# Reshaping a minibinder for a DUF1642 domain-containing protein

Our target was a DUF1642 domain-containing protein.

Target sequence: MKLSDLKTGMWAKTRDGCMYLVLRDHVSIGDGIFIDNSGFLKFKNYNDEMIDVDSTEYDIIEVFIPYLDTYTLNGDVLTSIWKRKQKPELTPFEKEFLKALKPEYRNGWIARDKGGDLYAYDREPIKNELGWVSRYCYKISDFANFPLFSRESFTWCQWEDEEPWYIPDLLKEV

Starting binder: PRRDEEPKAMTLIAELDEDGNILRVIIELSEEGGSLSAAEIARIALEALRAEQNNDVERLREIARENGVPLPEVVVN

This is the structural model for those sequences.
Amino acid sequence: MKLSDLKTGMWAKTRDGCMYLVLRDHVSIGDGIFIDNSGFLKFKNYNDEMIDVDSTEYDIIEVFIPYLDTYTLNGDVLTSIWKRKQKPELTPFEKEFLKALKPEYRNGWIARDKGGDLYAYDREPIKNELGWVSRYCYKISDFANFPLFSRESFTWCQWEDEEPWYIPDLLKEV
Amino acid sequence: PRRDEEPKAMTLIAELDEDGNILRVIIELSEEGGSLSAAEIARIALEALRAEQNNDVERLREIARENGVPLPEVVVN
């Protein structure tokens, strides 16, 4: 979802946890605002990825529409339609494991299939009904029998994820 | 946390068809010429958008009147 996809009547959640009504009006040169009870955030302060150019606490992390397509007043239920994918905090083991992969997989993607098996991919995989499809894969879950490989490792990587995890981004320092 | 300039004035523009149905409501905001709070602007906007959804021109006119907000009506062919 991009900034250009936001429409009047949507709600946006910022990284600091605040909820804003989206008002997108053509009077302001294609600009819009996020408004709540205390103030405004202006679209001009955001890039197309909905990241605030000055302050990370105002990054948009989730977007909602009113339930049943009605504009919400008090008490209405909001339906989440987009959520920013958060980078997990890796354990020391998880970091070293990913760093030790062959370069083609270390510079690739990690994902879990429906059966719970974890794989690394050298090309971005595409999700189907049962798993992920790519040119080549390496089954990480084969290490589950080693004493040092915990069942709790890589639990943040789930079948329910809509996208695979890009390993270089996971290993990127602050 | 900084919130820059705050809109204080609001105009609702009703785009209507030839039969008087609401095609859309346009919300204009200005930093000058009014004294509306952010809370009032958000409430009026939501009420106006609900009136638009319900194709309720009379409700839209009532919202504008009750809040002292201009409501120019424009017929679009």

The structures and binding effects here were all computed rather than measured, so experiments might tell a different story.

## The helix and the N-terminal loop

We began with R50E in the binder's helix, and against the starting design, the variant was predicted to bind about the same. The arginine had made a hydrogen bond to the backbone of target Y71, whereas the glutamate only grazed that residue. Meanwhile, binder P1 reached target Y58, and binder R2 met target S38 and G39. Either the lost bond mattered little or these contacts compensated. We kept the starting design.

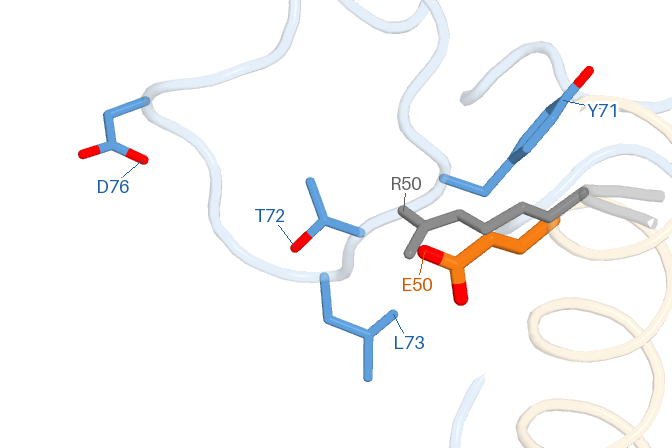
R50E near target Y71 and L73, with the old side chain gray, the new one orange and target residues blue. Throughout, dashed lines are the polar contacts of just the one model drawn; the description keeps to bonds found in a majority of the models.

Swapping in E6R, in the N-terminal loop, gave a stronger predicted binder. The glutamate had rested on target F40, while the arginine sat near target K42, a pairing of positive charges that hardly explains a gain. Perhaps the loop's rearrangement helped: binder D4 and K8 settled against target F40, with D4 adding a hydrogen bond between the backbones. In exchange, binder P7 left that ring and binder E5 lost its salt bridge to target K42. E6R was carried forward.

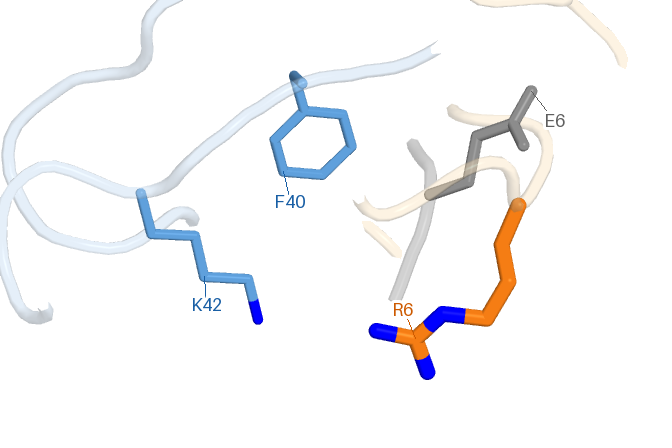
E6R beside target F40 and K42.

Introducing R2P/L36Y/A42K raised the predicted affinity further. In the helix, the small A42 had scarcely reached the target. The lysine lay against target W11, I35 and D36 and hydrogen-bonded to N37, a good use of a long carbon chain with a polar tip. In the binder's loops, P2 only brushed target Y58, Y36 made no lasting contact, and P1 gained target N45. The lysine seems the likeliest contributor, but it was never tested alone. We kept all three changes.

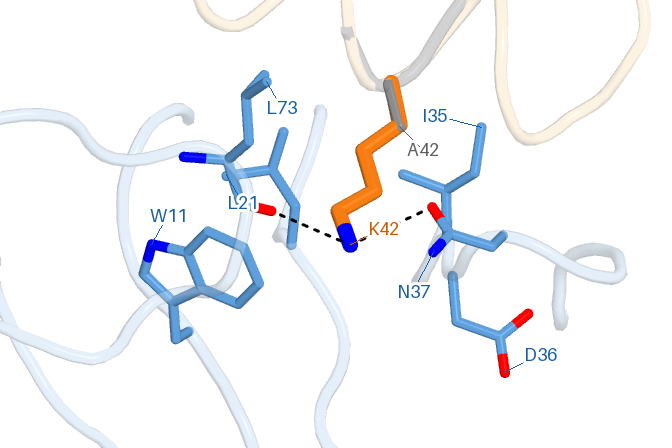
A42K among target W11, I35, D36 and N37.

## The second strand and the loop at target F40

The predicted effect of I27N on binding was strongly unfavorable. This isoleucine, in the binder's second strand, had leaned on target L23. With asparagine there, the binder could not be placed reliably, so we have no new contacts to read. A polar amide probably suited that hydrophobic spot poorly, and it may also have unsettled the strand. We retained I27.

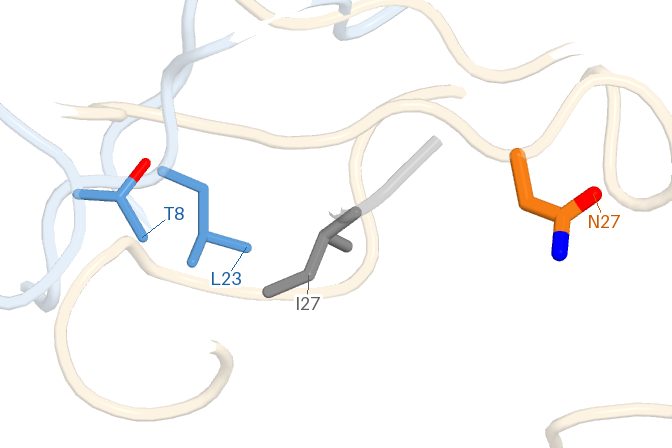
I27N near target T8 and L23, with the variant overlaid on the earlier design's pose.

Against the best design so far, the D4A variant was predicted to bind more weakly. The aspartate had held target F40 through packing and a backbone hydrogen bond, but the alanine merely skimmed target S38. Binder R3 lost target Y20 and its salt bridge to target D36, and binder P1 lost target N45, although binder L29 paired backbones with target S28. Alanine can make the same backbone bonds as aspartate, so D4 may have helped by shaping the loop. It stayed.

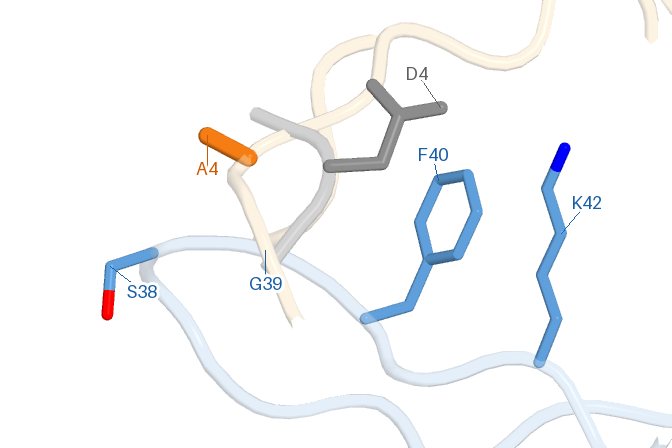
D4A beside target S38, G39 and F40.

## The strand and the start of the helix

Swapping in I26L/A39S/K42N left a much weaker predicted binder, and we dropped it. Locally, little looked amiss. L26 sat more closely on target H26, and S39 preserved the alanine's contacts with target N37. N42 still met target I35, D36 and N37, but no longer W11, while binder L46 lost target Y71. Asparagine's shorter reach may have mattered, though these contacts do not fully explain so large a fall.

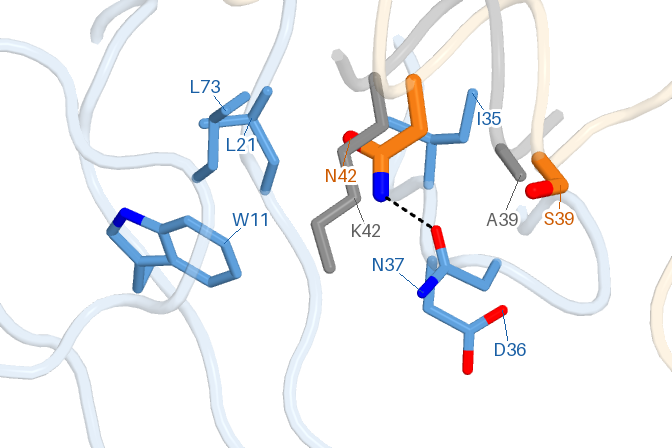
K42N and A39S near target W11, I35, D36 and N37.

Introducing L29Y/A39T/R50Y left the predicted affinity about where it was. On the strand, L29 had contacted target S28 and I29, while its replacement lay against target L23, G32 and I33. T39 still hydrogen-bonded to the backbone of target N37, Y50 traded the arginine's bond to target Y71 for packing, and binder A38 slipped off target I35. Gains and losses may have balanced, and we took none of these changes forward.

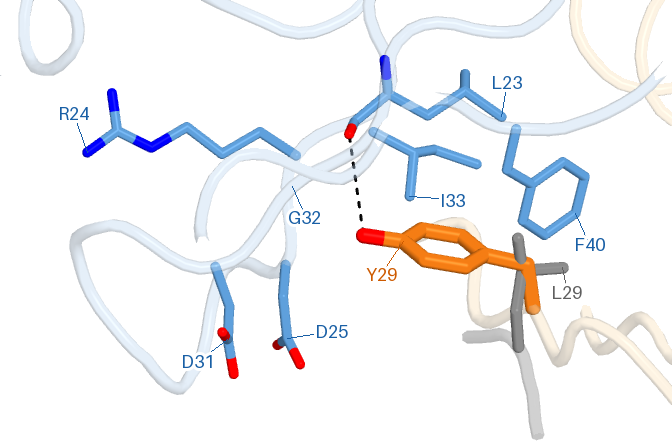
L29Y beside target L23, G32 and I33.

For I27K/E28Y/E31R, the computed effect was strongly unfavorable, and no dependable bound structure emerged. Binder I27 had touched target L23, E28 had made only glancing contacts, and E31, in the following loop, had formed a salt bridge with target K42. So this design put a charge at a hydrophobic position and reversed another that had faced a lysine. Either could have hurt, and the first echoed I27N, but we cannot separate them. We set it aside.

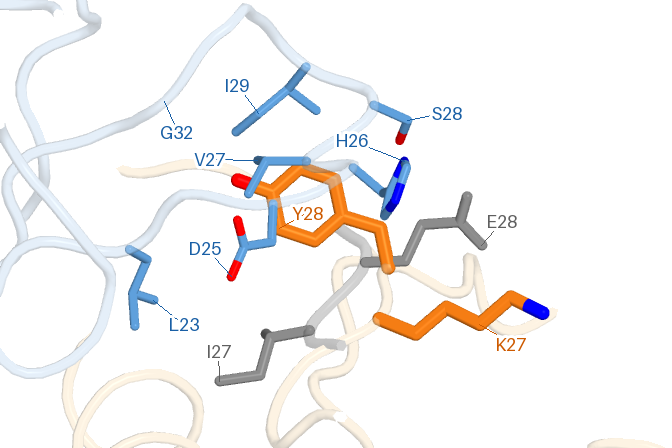
E28Y and I27K near target L23, H26 and S28, with the variant overlaid on the earlier design's pose.

Compared with the best design so far, E31K/A39D/K42R was predicted to bind far more weakly. Binder K31 lost the salt bridge to target K42 and found no stable partner, and D39 all but let go of target N37. R42 preserved most of the lysine's contacts, exchanging target W11 for L21. The N-terminal loop shifted too, with binder D4 now pairing with target K42. The losses at binder positions 31 and 39 are plausible causes, though neither was isolated. Nothing was kept.

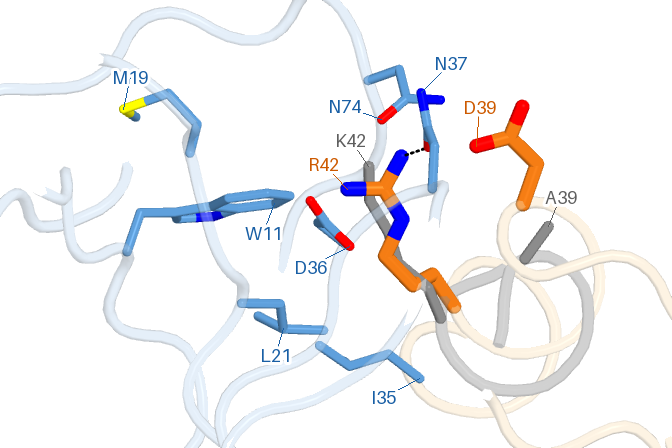
K42R and A39D near target L21, I35, D36 and N37.

## The helix face and the loop's side chains

Swapping in D4R/L46E/L49E gave a far weaker predicted binder, with no trustworthy placement on the target. In the helix, L46 had covered target W11, L21, Y71 and L73, and L49 had met target T8 and Y71. Burying glutamates on this largely hydrophobic surface would probably be costly, since charges must shed water to fit there. But the design also removed binder D4, which had already proved sensitive. We discarded it.

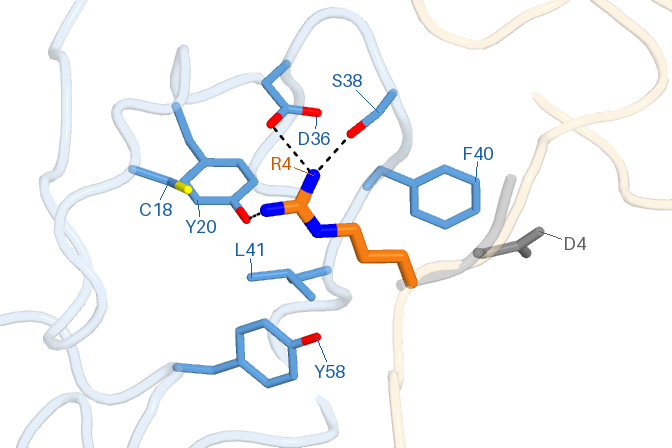
D4R near target Y20, D36, S38 and F40.

Introducing K8L/L46V/Q53R raised the predicted affinity. In the loop, L8 kept the lysine's contact with target F40 and added target I29, giving two hydrophobic residues a nonpolar partner. The smaller V46 gave up target W11 and L21 but sat against Y71, T72 and L73. R53, like the glutamine before it, lay on target D69 and Y71.

Elsewhere, binder L29 gained target L23 and I33 and a backbone hydrogen bond to target D25, while binder A39 lost its backbone bond to target N37. A better hydrophobic fit may explain the gain, but the credit belongs to the set, and all three changes went forward.

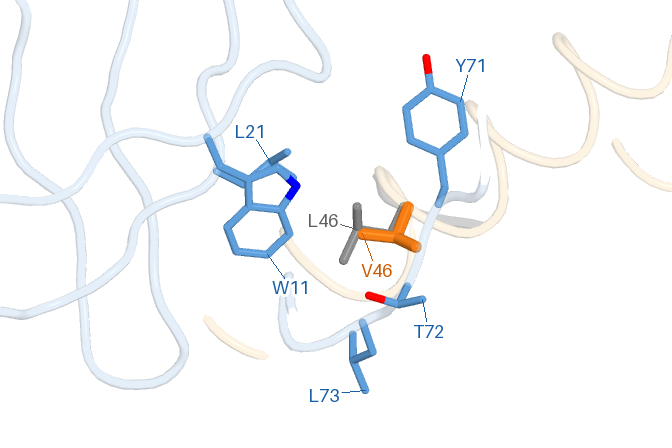
L46V among target W11, L21, Y71, T72 and L73.

The predicted effect of R43Q was essentially nil. Arginine and glutamine both rested on target L73, suggesting that this helix position did not need a positive charge. Binder R50 gained packing against target Y71, while the strand lost contacts with target V27 and D25. We stayed with arginine.

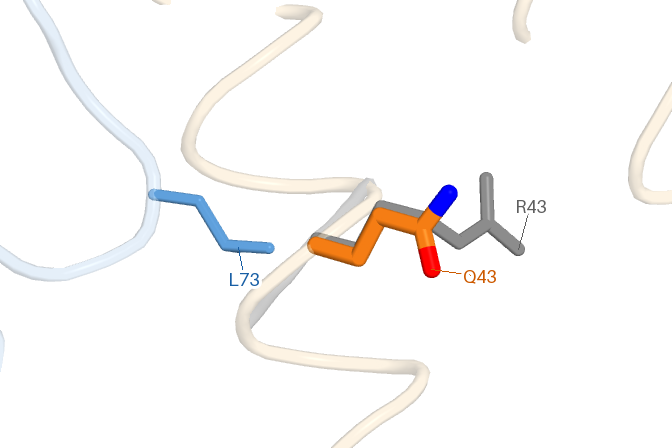
R43Q beside target L73.

Against the best design so far, the A45S variant was predicted to bind about equally well. Serine sat on target L23 just as alanine had, so the helix apparently had room for a hydroxyl there but gained nothing from it. Again, binder R50 settled against target Y71 and binder L29 lost its bond to target D25. We kept alanine.

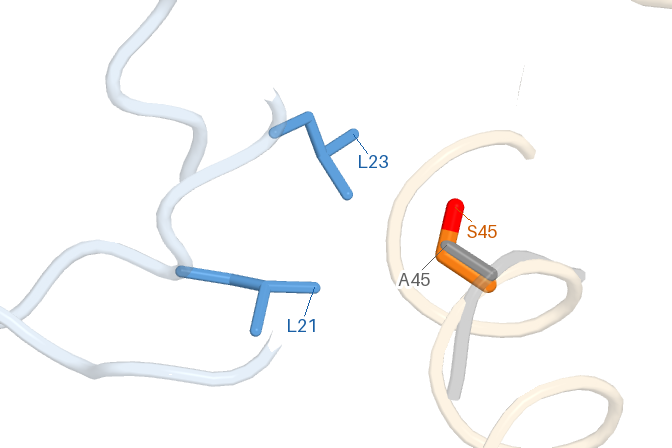
A45S beside target L21 and L23.

Swapping in D4S/I41F/K42W left a much weaker predicted binder. S4 preserved the contacts with target F40, and F41 reached target L23 as well as I35. W42 packed broadly, adding target W11, but lacked the lysine's hydrogen bonds to target N37 and the backbone of L73. Binder R3 also came away from target Y20 and D36, as it had with D4A. Lost hydrogen bonds, crowding by the rings or a looser loop could each have contributed. We passed over this design.

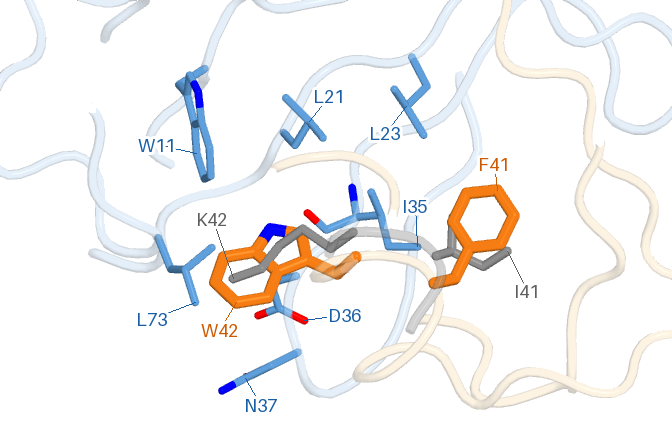
K42W and I41F among target W11, L23, I35, N37 and L73.

Introducing R6E, which restored the original residue, left the predicted affinity about unchanged. The glutamate removed the close approach of like charges at target K42, yet only brushed target F40, and binder R53 lost target Y71. So arginine's earlier advantage seems to have depended on its surroundings, which by now included binder L8. R6 remained.

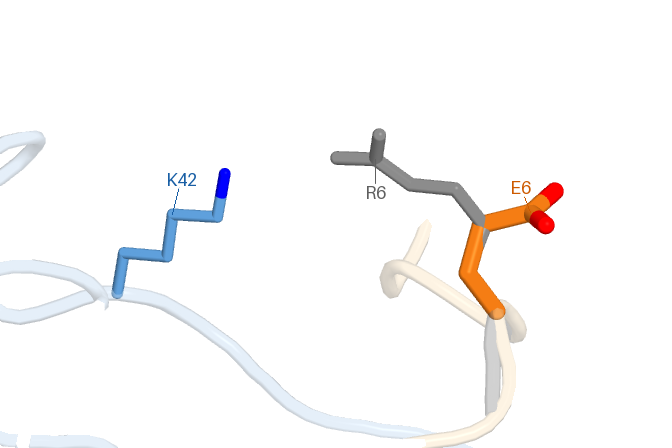
R6E beside target K42.

For V46P, the predicted effect on binding was unfavorable. Valine had contacted target Y71, T72 and L73, while proline met only target L21. Binder K42 shifted from target L21 and I35 toward W11 and N37, and a new salt bridge from binder R50 to target D76 did not make up the difference. Proline lacks the backbone NH that a helix uses for hydrogen bonding, so it may have distorted this stretch. We kept valine.

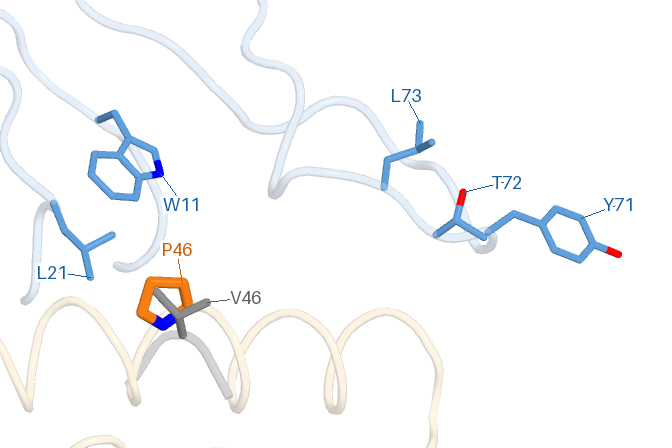
V46P near target L21, Y71, T72 and L73.

## The whole interface

The best design overall carried R2P/E6R/K8L/L36Y/A42K/L46V/Q53R. It was predicted to bind far better than the start, and its interface was modelled with confidence.

Final binder: PPRDERPLAMTLIAELDEDGNILRVIIELSEEGGSYSAAEIKRIAVEALRAERNNDVERLREIARENGVPLPEVVVN

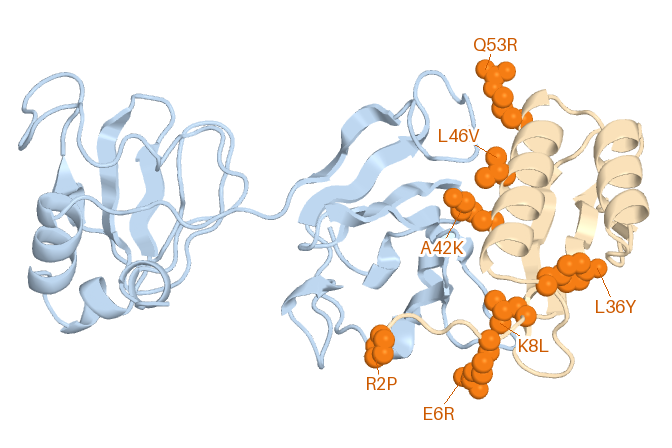
The final complex, with the target pale blue, the binder pale orange and side chains that differ from the start as orange spheres.

So what did this target want? Along the binder's helix, the predictions favored a nonpolar face: A38 and I41 on target I35, a small residue at 45 on target L23, and V46 and L49 by target Y71. The best designs had lysine at binder position 42, combining packing with hydrogen bonding. Designs with asparagine, arginine or tryptophan there fared far worse, though always alongside other changes. Binder positions 43 and 50 were more forgiving.

In and beside the binder's strand, the predictions favored isoleucine at 27, a sizeable hydrophobic residue at 29, and glutamate at 31 facing target K42. In the N-terminal loop, they favored aspartate at 4 on target F40, accompanied in the best design by leucine at 8 and by R3 paired with target D36.

The single changes argued against asparagine at binder position 27, alanine at 4 and proline at 46. The combined changes argued, less directly, against acids on the helix's hydrophobic face, a positive charge at 31, and bulky rings at 41 and 42 together.